# Fitting a minibinder to a bacterial DUF1905 protein

The surface this binder covers is a stretch of strands bordered by loops, with exposed tryptophans and phenylalanines and a scattering of charged side chains. It belongs to a bacterial DUF1905 domain-containing protein. The binder, a helical minibinder of 69 residues, meets it mainly through helices 1 and 3.

Target sequence: MFVFDAELWIWDARRMDTWTFVTLPGDVSDEIRDLATPGAGFGSVKVRAGVGSSRWSTSVFPDKASGCYVLPVKAAIRKKEGVGPGDMIEVTVEVV

Starting design: SEAERIEDQLIQMAPKLMGMRPSTPAAQRLAKKLKRDGQRLIRDHDLPPLVHVIVTKMVGFAERVIRMQ

All structures and outcomes here are computed, and none has been checked by experiment. Each variant is made from the best design so far and compared with it, and only improvements are carried forward.

## P15K

The binder's Pro15, in helix 1, rests against the target's Lys46 and Thr58. Does a lysine here enhance predicted affinity?

Result: No, predicted affinity is greatly diminished.

The variant cannot be placed reliably on the target. A long, positive side chain may be crowded or repelled beside Lys46.

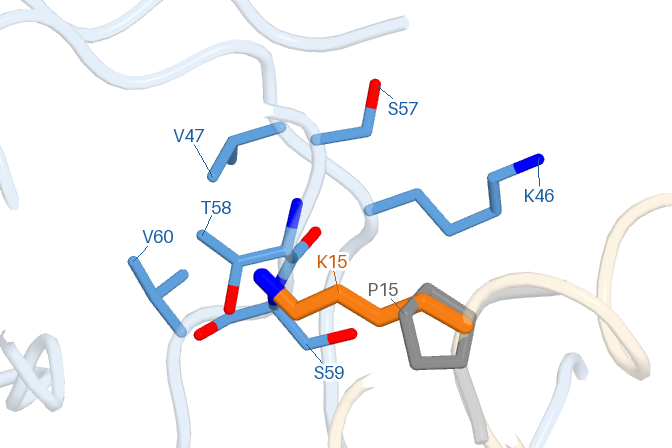
P15K overlaid on the earlier pose near target Lys46 and Thr58, with the old side chain gray, the new one orange and target residues blue. Here and below, any dashes link polar atoms that lie close in one sampled model; only those that persist from model to model count as bonds in the text.

## S1H

Ser1, at the binder's tip, touches the target's Asp17. How does histidine alter the interaction?

Result: The predicted interaction is enhanced, and S1H is carried forward.

His1 only grazes Asp17, which hardly explains the gain. Further along, binder Asp8 gains a hydrogen bond to target Trp19, binder Ile11 reaches target Phe61, and binder Gln12 bonds to the backbone of target Ser57. Helix 1 may simply sit better.

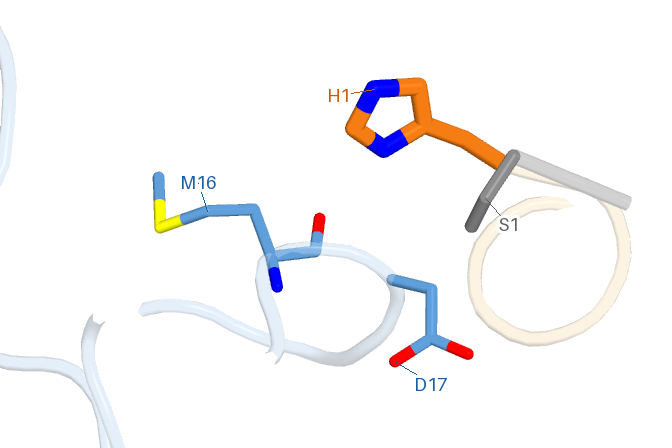
S1H beside target Met16 and Asp17.

## E7W

Glu7, in binder helix 1, lies against the target's Thr18 and Trp19 and hydrogen-bonds to both. Does tryptophan make a weaker or stronger partner?

Result: Apparently neither, as predicted binding is about the same. Glu7 stays.

Trp7 contacts the target's Trp19, Phe21 and Pro72, while binder Ala3, Leu47 and Pro48 close in on Trp19. The extra packing may only offset the lost hydrogen bonds, including those from binder Asp8 and Asp46.

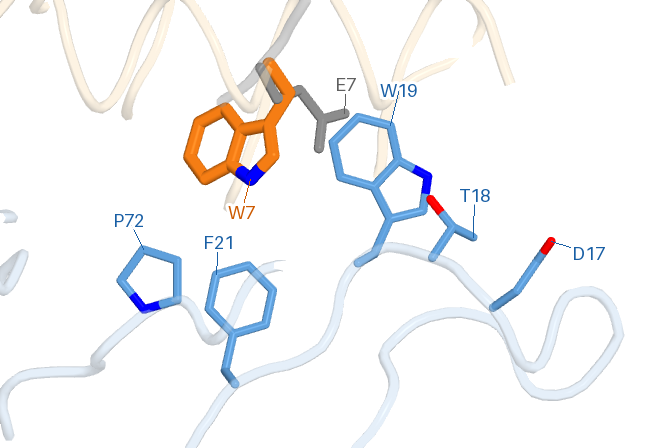
E7W among target Thr18, Trp19, Phe21 and Pro72.

## M18Y+I54W

Binder Met18, in helix 1, touches target Gly41, and binder Ile54, in helix 3, touches target Trp19 and Phe61. Are tyrosine and tryptophan likely to make the binder stickier?

Result: No, it is predicted to be far less sticky.

No dependable pose emerges. Either ring could be too bulky for its site, but their effects cannot be separated.

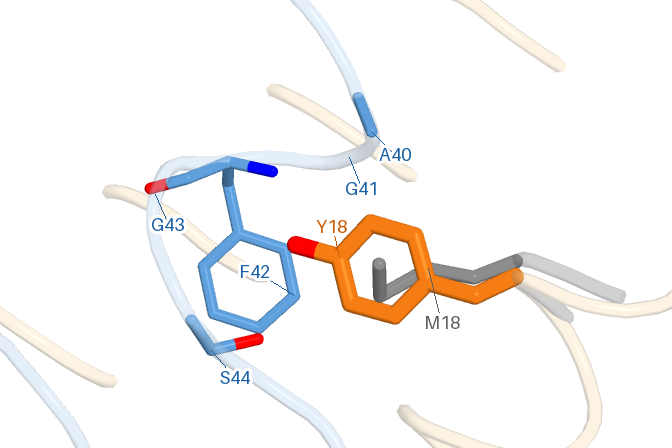
M18Y overlaid on the earlier pose, near target Ala40, Gly41 and Phe42.

## H1F+P49I

Binder His1 grazes target Asp17, and binder Pro49, at the start of helix 3, leans on target Trp11. Is swapping them for phenylalanine and isoleucine enhancing, neutral or detrimental?

Result: Strongly detrimental to predicted affinity.

The binder's placement becomes uncertain, so contacts offer no explanation. Proline often suits a helix's first turn and may be missed here, though the other swap could also be responsible.

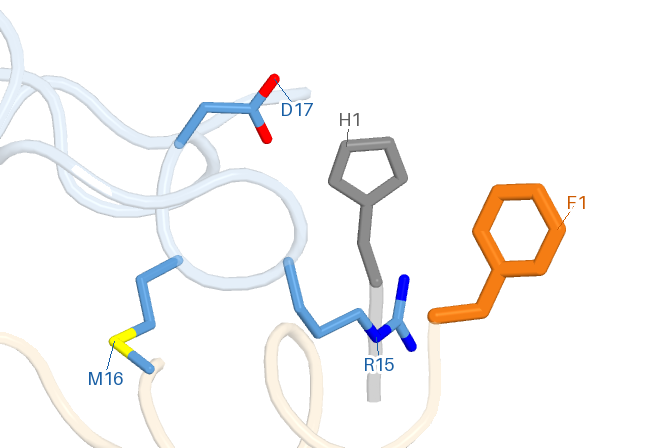
H1F near target Arg15, Met16 and Asp17.

## E7F

Binder Glu7 still hydrogen-bonds to the target's Thr18 and the backbone of Trp19. With phenylalanine there, is the variant at least as good as the best design so far?

Result: Yes, it is predicted to surpass it, and E7F joins S1H.

Phe7 settles against target Trp19 and Pro72. Binder Leu47 and Pro48 also reach Trp19, while binder Ile11 leaves it and picks up target Thr58. The same hydrogen bonds disappear as with tryptophan, but the smaller ring may fit this nonpolar patch well enough to outweigh them.

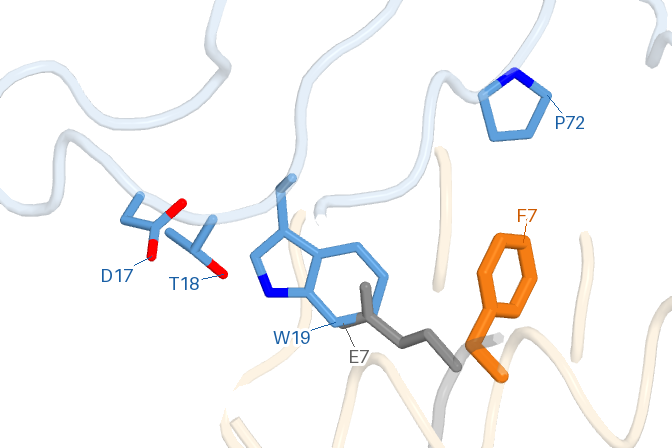
E7F beside target Thr18, Trp19 and Pro72.

## Q12S+K57R

Binder Gln12, in helix 1, bonds to the backbone of target Ser57, and binder Lys57, in helix 3, lies along target Phe42. Do serine and arginine enhance predicted affinity?

Result: No, predicted affinity is diminished.

Arg57 keeps the Phe42 contact, while Ser12 bonds to target Lys74 instead. Binder Ile11 loses target Thr58, and binder Met58 loses target Phe61. Serine may be too short to preserve the backbone link, although neither swap is tested alone.

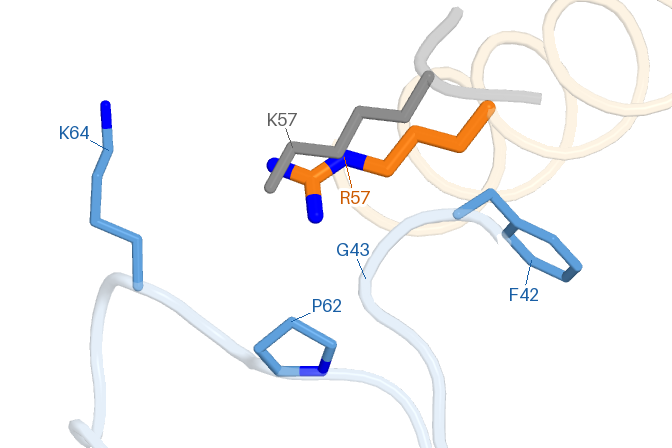
K57R near target Phe42, Gly43, Pro62 and Lys64.

## E4F+F7L

In binder helix 1, Glu4 touches target Thr18 and Trp19, bonding to the latter's backbone, while Phe7 covers target Trp19 and Pro72. How do phenylalanine at 4 and leucine at 7 alter the interaction?

Result: The modelled interaction is greatly diminished.

The binder shifts. Phe4 meets target Trp19, Pro72 and Lys74, and Leu7 meets target Trp19 and Phe61. Binder Ile11, Gln12 and Pro15 lose strand contacts, and binder Asp46 approaches the similarly charged target Asp12. The new packing probably costs too much elsewhere.

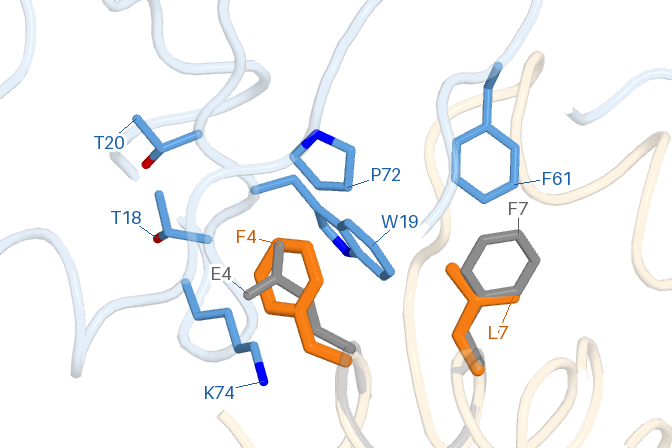
E4F+F7L near target Trp19, Phe61, Pro72 and Lys74, with the old binder overlaid on the new pose.

## A3I

Ala3, early in binder helix 1, sits against target Trp19. Does isoleucine make a weaker or stronger partner?

Result: Much weaker, according to the prediction.

Ile3 contacts target Trp11 instead, and binder Leu47 loses Trp19, although binder Glu4 gains a bond to the backbone of target Ala75. The branched side chain may disrupt the close fit around Trp19.

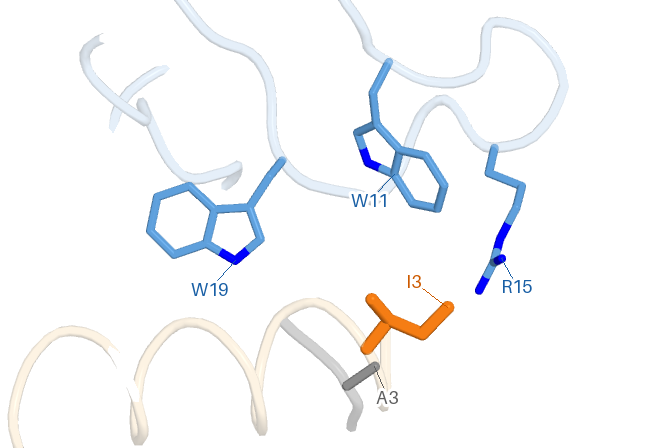
A3I among target Trp11, Arg15 and Trp19.

## F7I

The ring of binder Phe7 lies against target Trp19 and Pro72. Is isoleucine likely to make the binder stickier?

Result: No, it is expected to be much less sticky.

There is no trustworthy pose to inspect. Being nonpolar seems insufficient here, perhaps because a branched side chain cannot reproduce a ring's flat face.

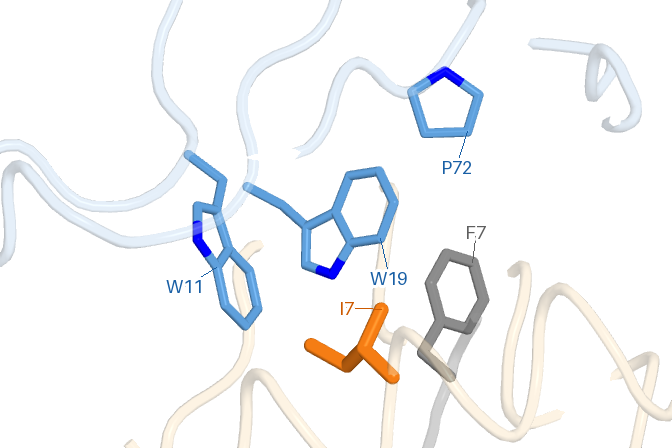
F7I near target Trp11, Trp19 and Pro72.

## F7S

This swap replaces the same ring, with its Trp19 and Pro72 contacts, by a small, polar serine. Is that enhancing, neutral or detrimental?

Result: Highly detrimental to computed affinity.

Again the pose is uncertain. Serine probably supplies neither the packing of a ring nor the reach that lets glutamate form hydrogen bonds here.

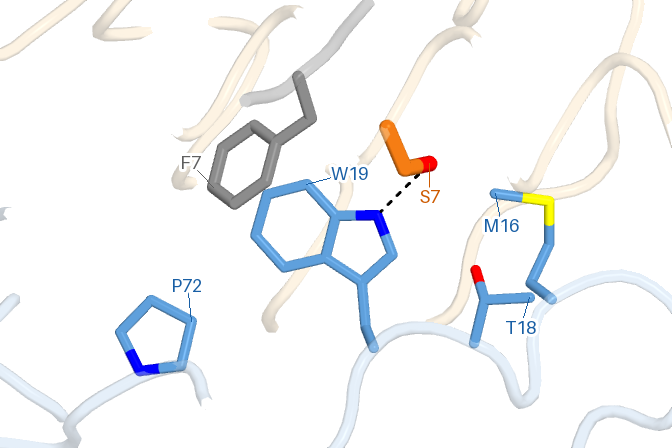
F7S near target Thr18, Trp19 and Pro72.

## Q39K

Gln39, in binder helix 2, makes no lasting contact with the target. Does a lysine variant at least equal the best design so far?

Result: Yes, it roughly matches it in predicted binding, so Gln39 stays.

Lys39 also stays clear of the target, which likely explains the tolerance. Binder Ile11 loses target Thr58 without evident cost.

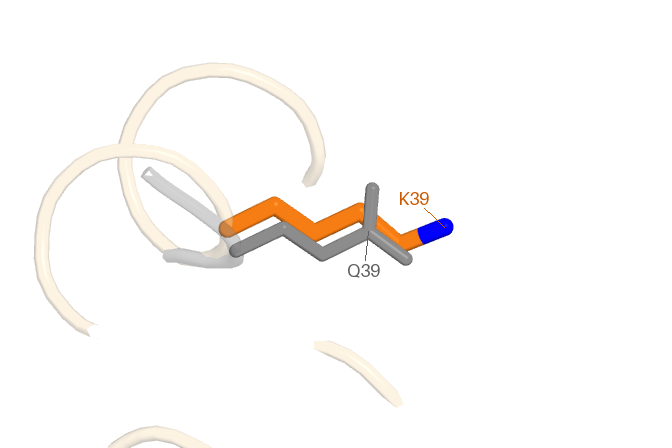
Q39K, with no target residue near enough to draw.

## D8L

Asp8, in binder helix 1, just brushes target Lys74. Does leucine enhance predicted affinity?

Result: No, predicted affinity falls sharply.

Leu8 rests against Lys74, but binder Ile11, Leu47 and Met58 lose target Thr58, Trp19 and Phe61, respectively. A negative charge near the lysine may matter more than the light contact suggests.

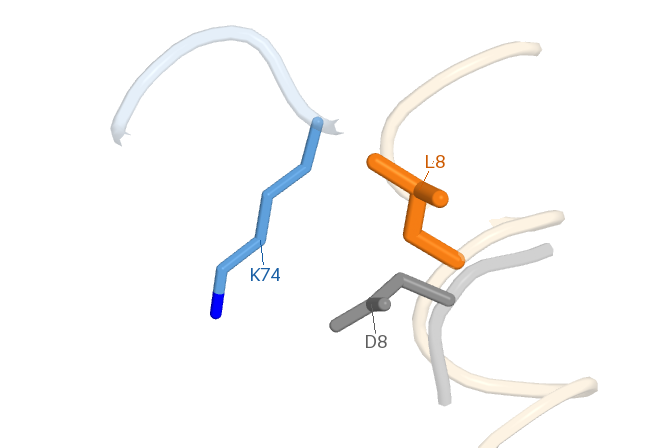
D8L beside target Lys74.

## H1S+M18Q

Binder His1 now touches target Thr18, and binder Met18 touches target Gly41. How do serine and glutamine alter the interaction?

Result: The predicted interaction is essentially unaltered, and neither swap is kept.

Ser1 skims Thr18, and Gln18 meets target Ala40. Glutamine, similar in length to methionine, may be an adequate substitute. The contacts do not explain why undoing the helpful S1H costs nothing overall, and the swaps could offset each other.

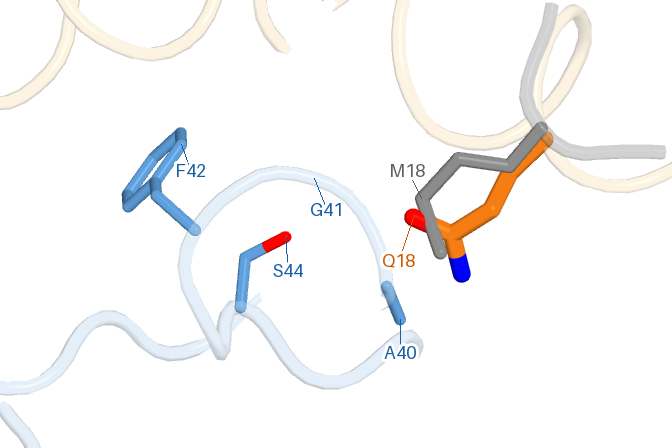
M18Q near target Ala40, Gly41, Phe42 and Ser44.

## E4Q+I54E

Binder Glu4 lies against target Thr18 and Trp19, and binder Ile54 against target Phe61. Do glutamine at 4 and glutamate at 54 make a weaker or stronger partner?

Result: Far weaker, the prediction suggests.

No reliable binding arrangement appears. Burying a charge against Phe61 is a plausible cause, but removing the charge at position 4 may contribute.

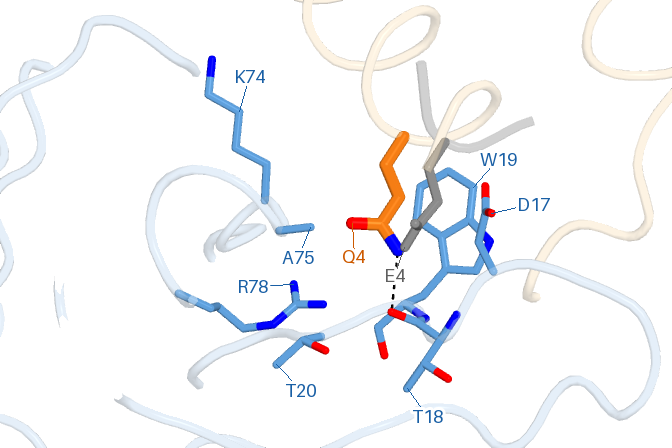
E4Q near target Thr18, Trp19, Lys74 and Arg78.

## E2R+P15A

In binder helix 1, Glu2 has no consistent target contact, while Pro15 touches target Lys46. Are arginine at 2 and alanine at 15 likely to make the binder stickier?

Result: Yes, it is predicted to be far stickier, and both swaps are kept.

Arg2 finds no regular partner and Ala15 still touches Lys46, so their contacts do not explain the gain. Alanine may relieve the strain of a proline within a helix while avoiding lysine's bulk and charge. Arg2 could also contribute, as neither swap is isolated.

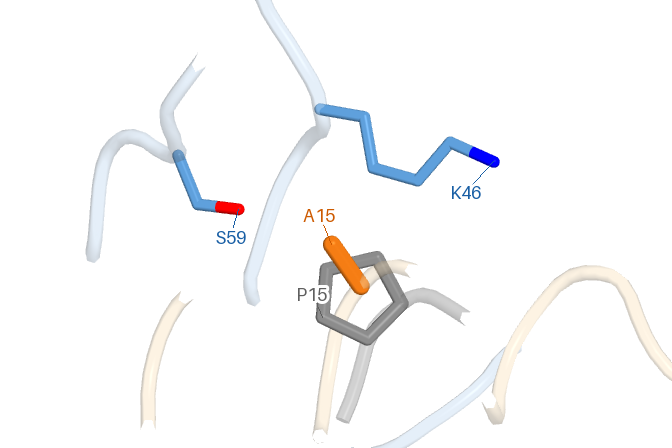
P15A beside target Lys46 and Ser59.

## S1H+E2R+E7F+P15A

The best design overall carries these four swaps. It is predicted to bind far better than the start, with a confidently modelled interface.

Final design: HRAERIFDQLIQMAAKLMGMRPSTPAAQRLAKKLKRDGQRLIRDHDLPPLVHVIVTKMVGFAERVIRMQ

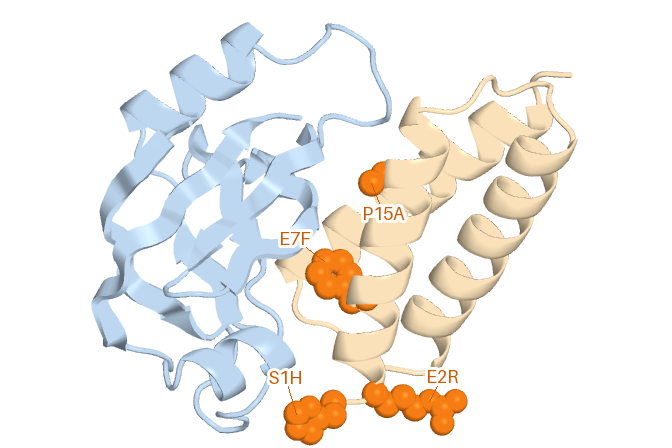
The final complex, with the target pale blue, the binder pale orange and the side chains changed by S1H+E2R+E7F+P15A as orange spheres.

## What this target wants from a binder

The predictions favor close nonpolar packing around the target's Trp19, supplied by binder Ala3, Phe7, Leu47, Pro48 and Val51. Phenylalanine fares best of the residues tried at position 7, and position 3 appears to need a small side chain.

The other aromatic residues also receive largely nonpolar partners. Binder Pro49 and Leu50 cover target Trp11, with Leu50 extending to target Trp9 and Phe21. Binder Ile11, Ile54 and Met58 meet target Phe61, while binder Ala14, Met58 and the binder's own Phe61 meet target Phe42.

Around this core, the predictions favor polar partners. In the final model, binder Glu4 and Asp8 form salt bridges with target Arg78 and Lys74, binder His1 hydrogen-bonds to target Asp17, and binder Gln12 reaches the backbone of target Ser57. Alanine at binder position 15 is favored, at least together with Arg2.

On the binder, the predictions argue against lysine at 15, isoleucine at 3, isoleucine or serine at 7, and leucine at 8. Tryptophan or glutamate at 54 and the loss of Pro49 also look risky, though that evidence comes only from paired swaps.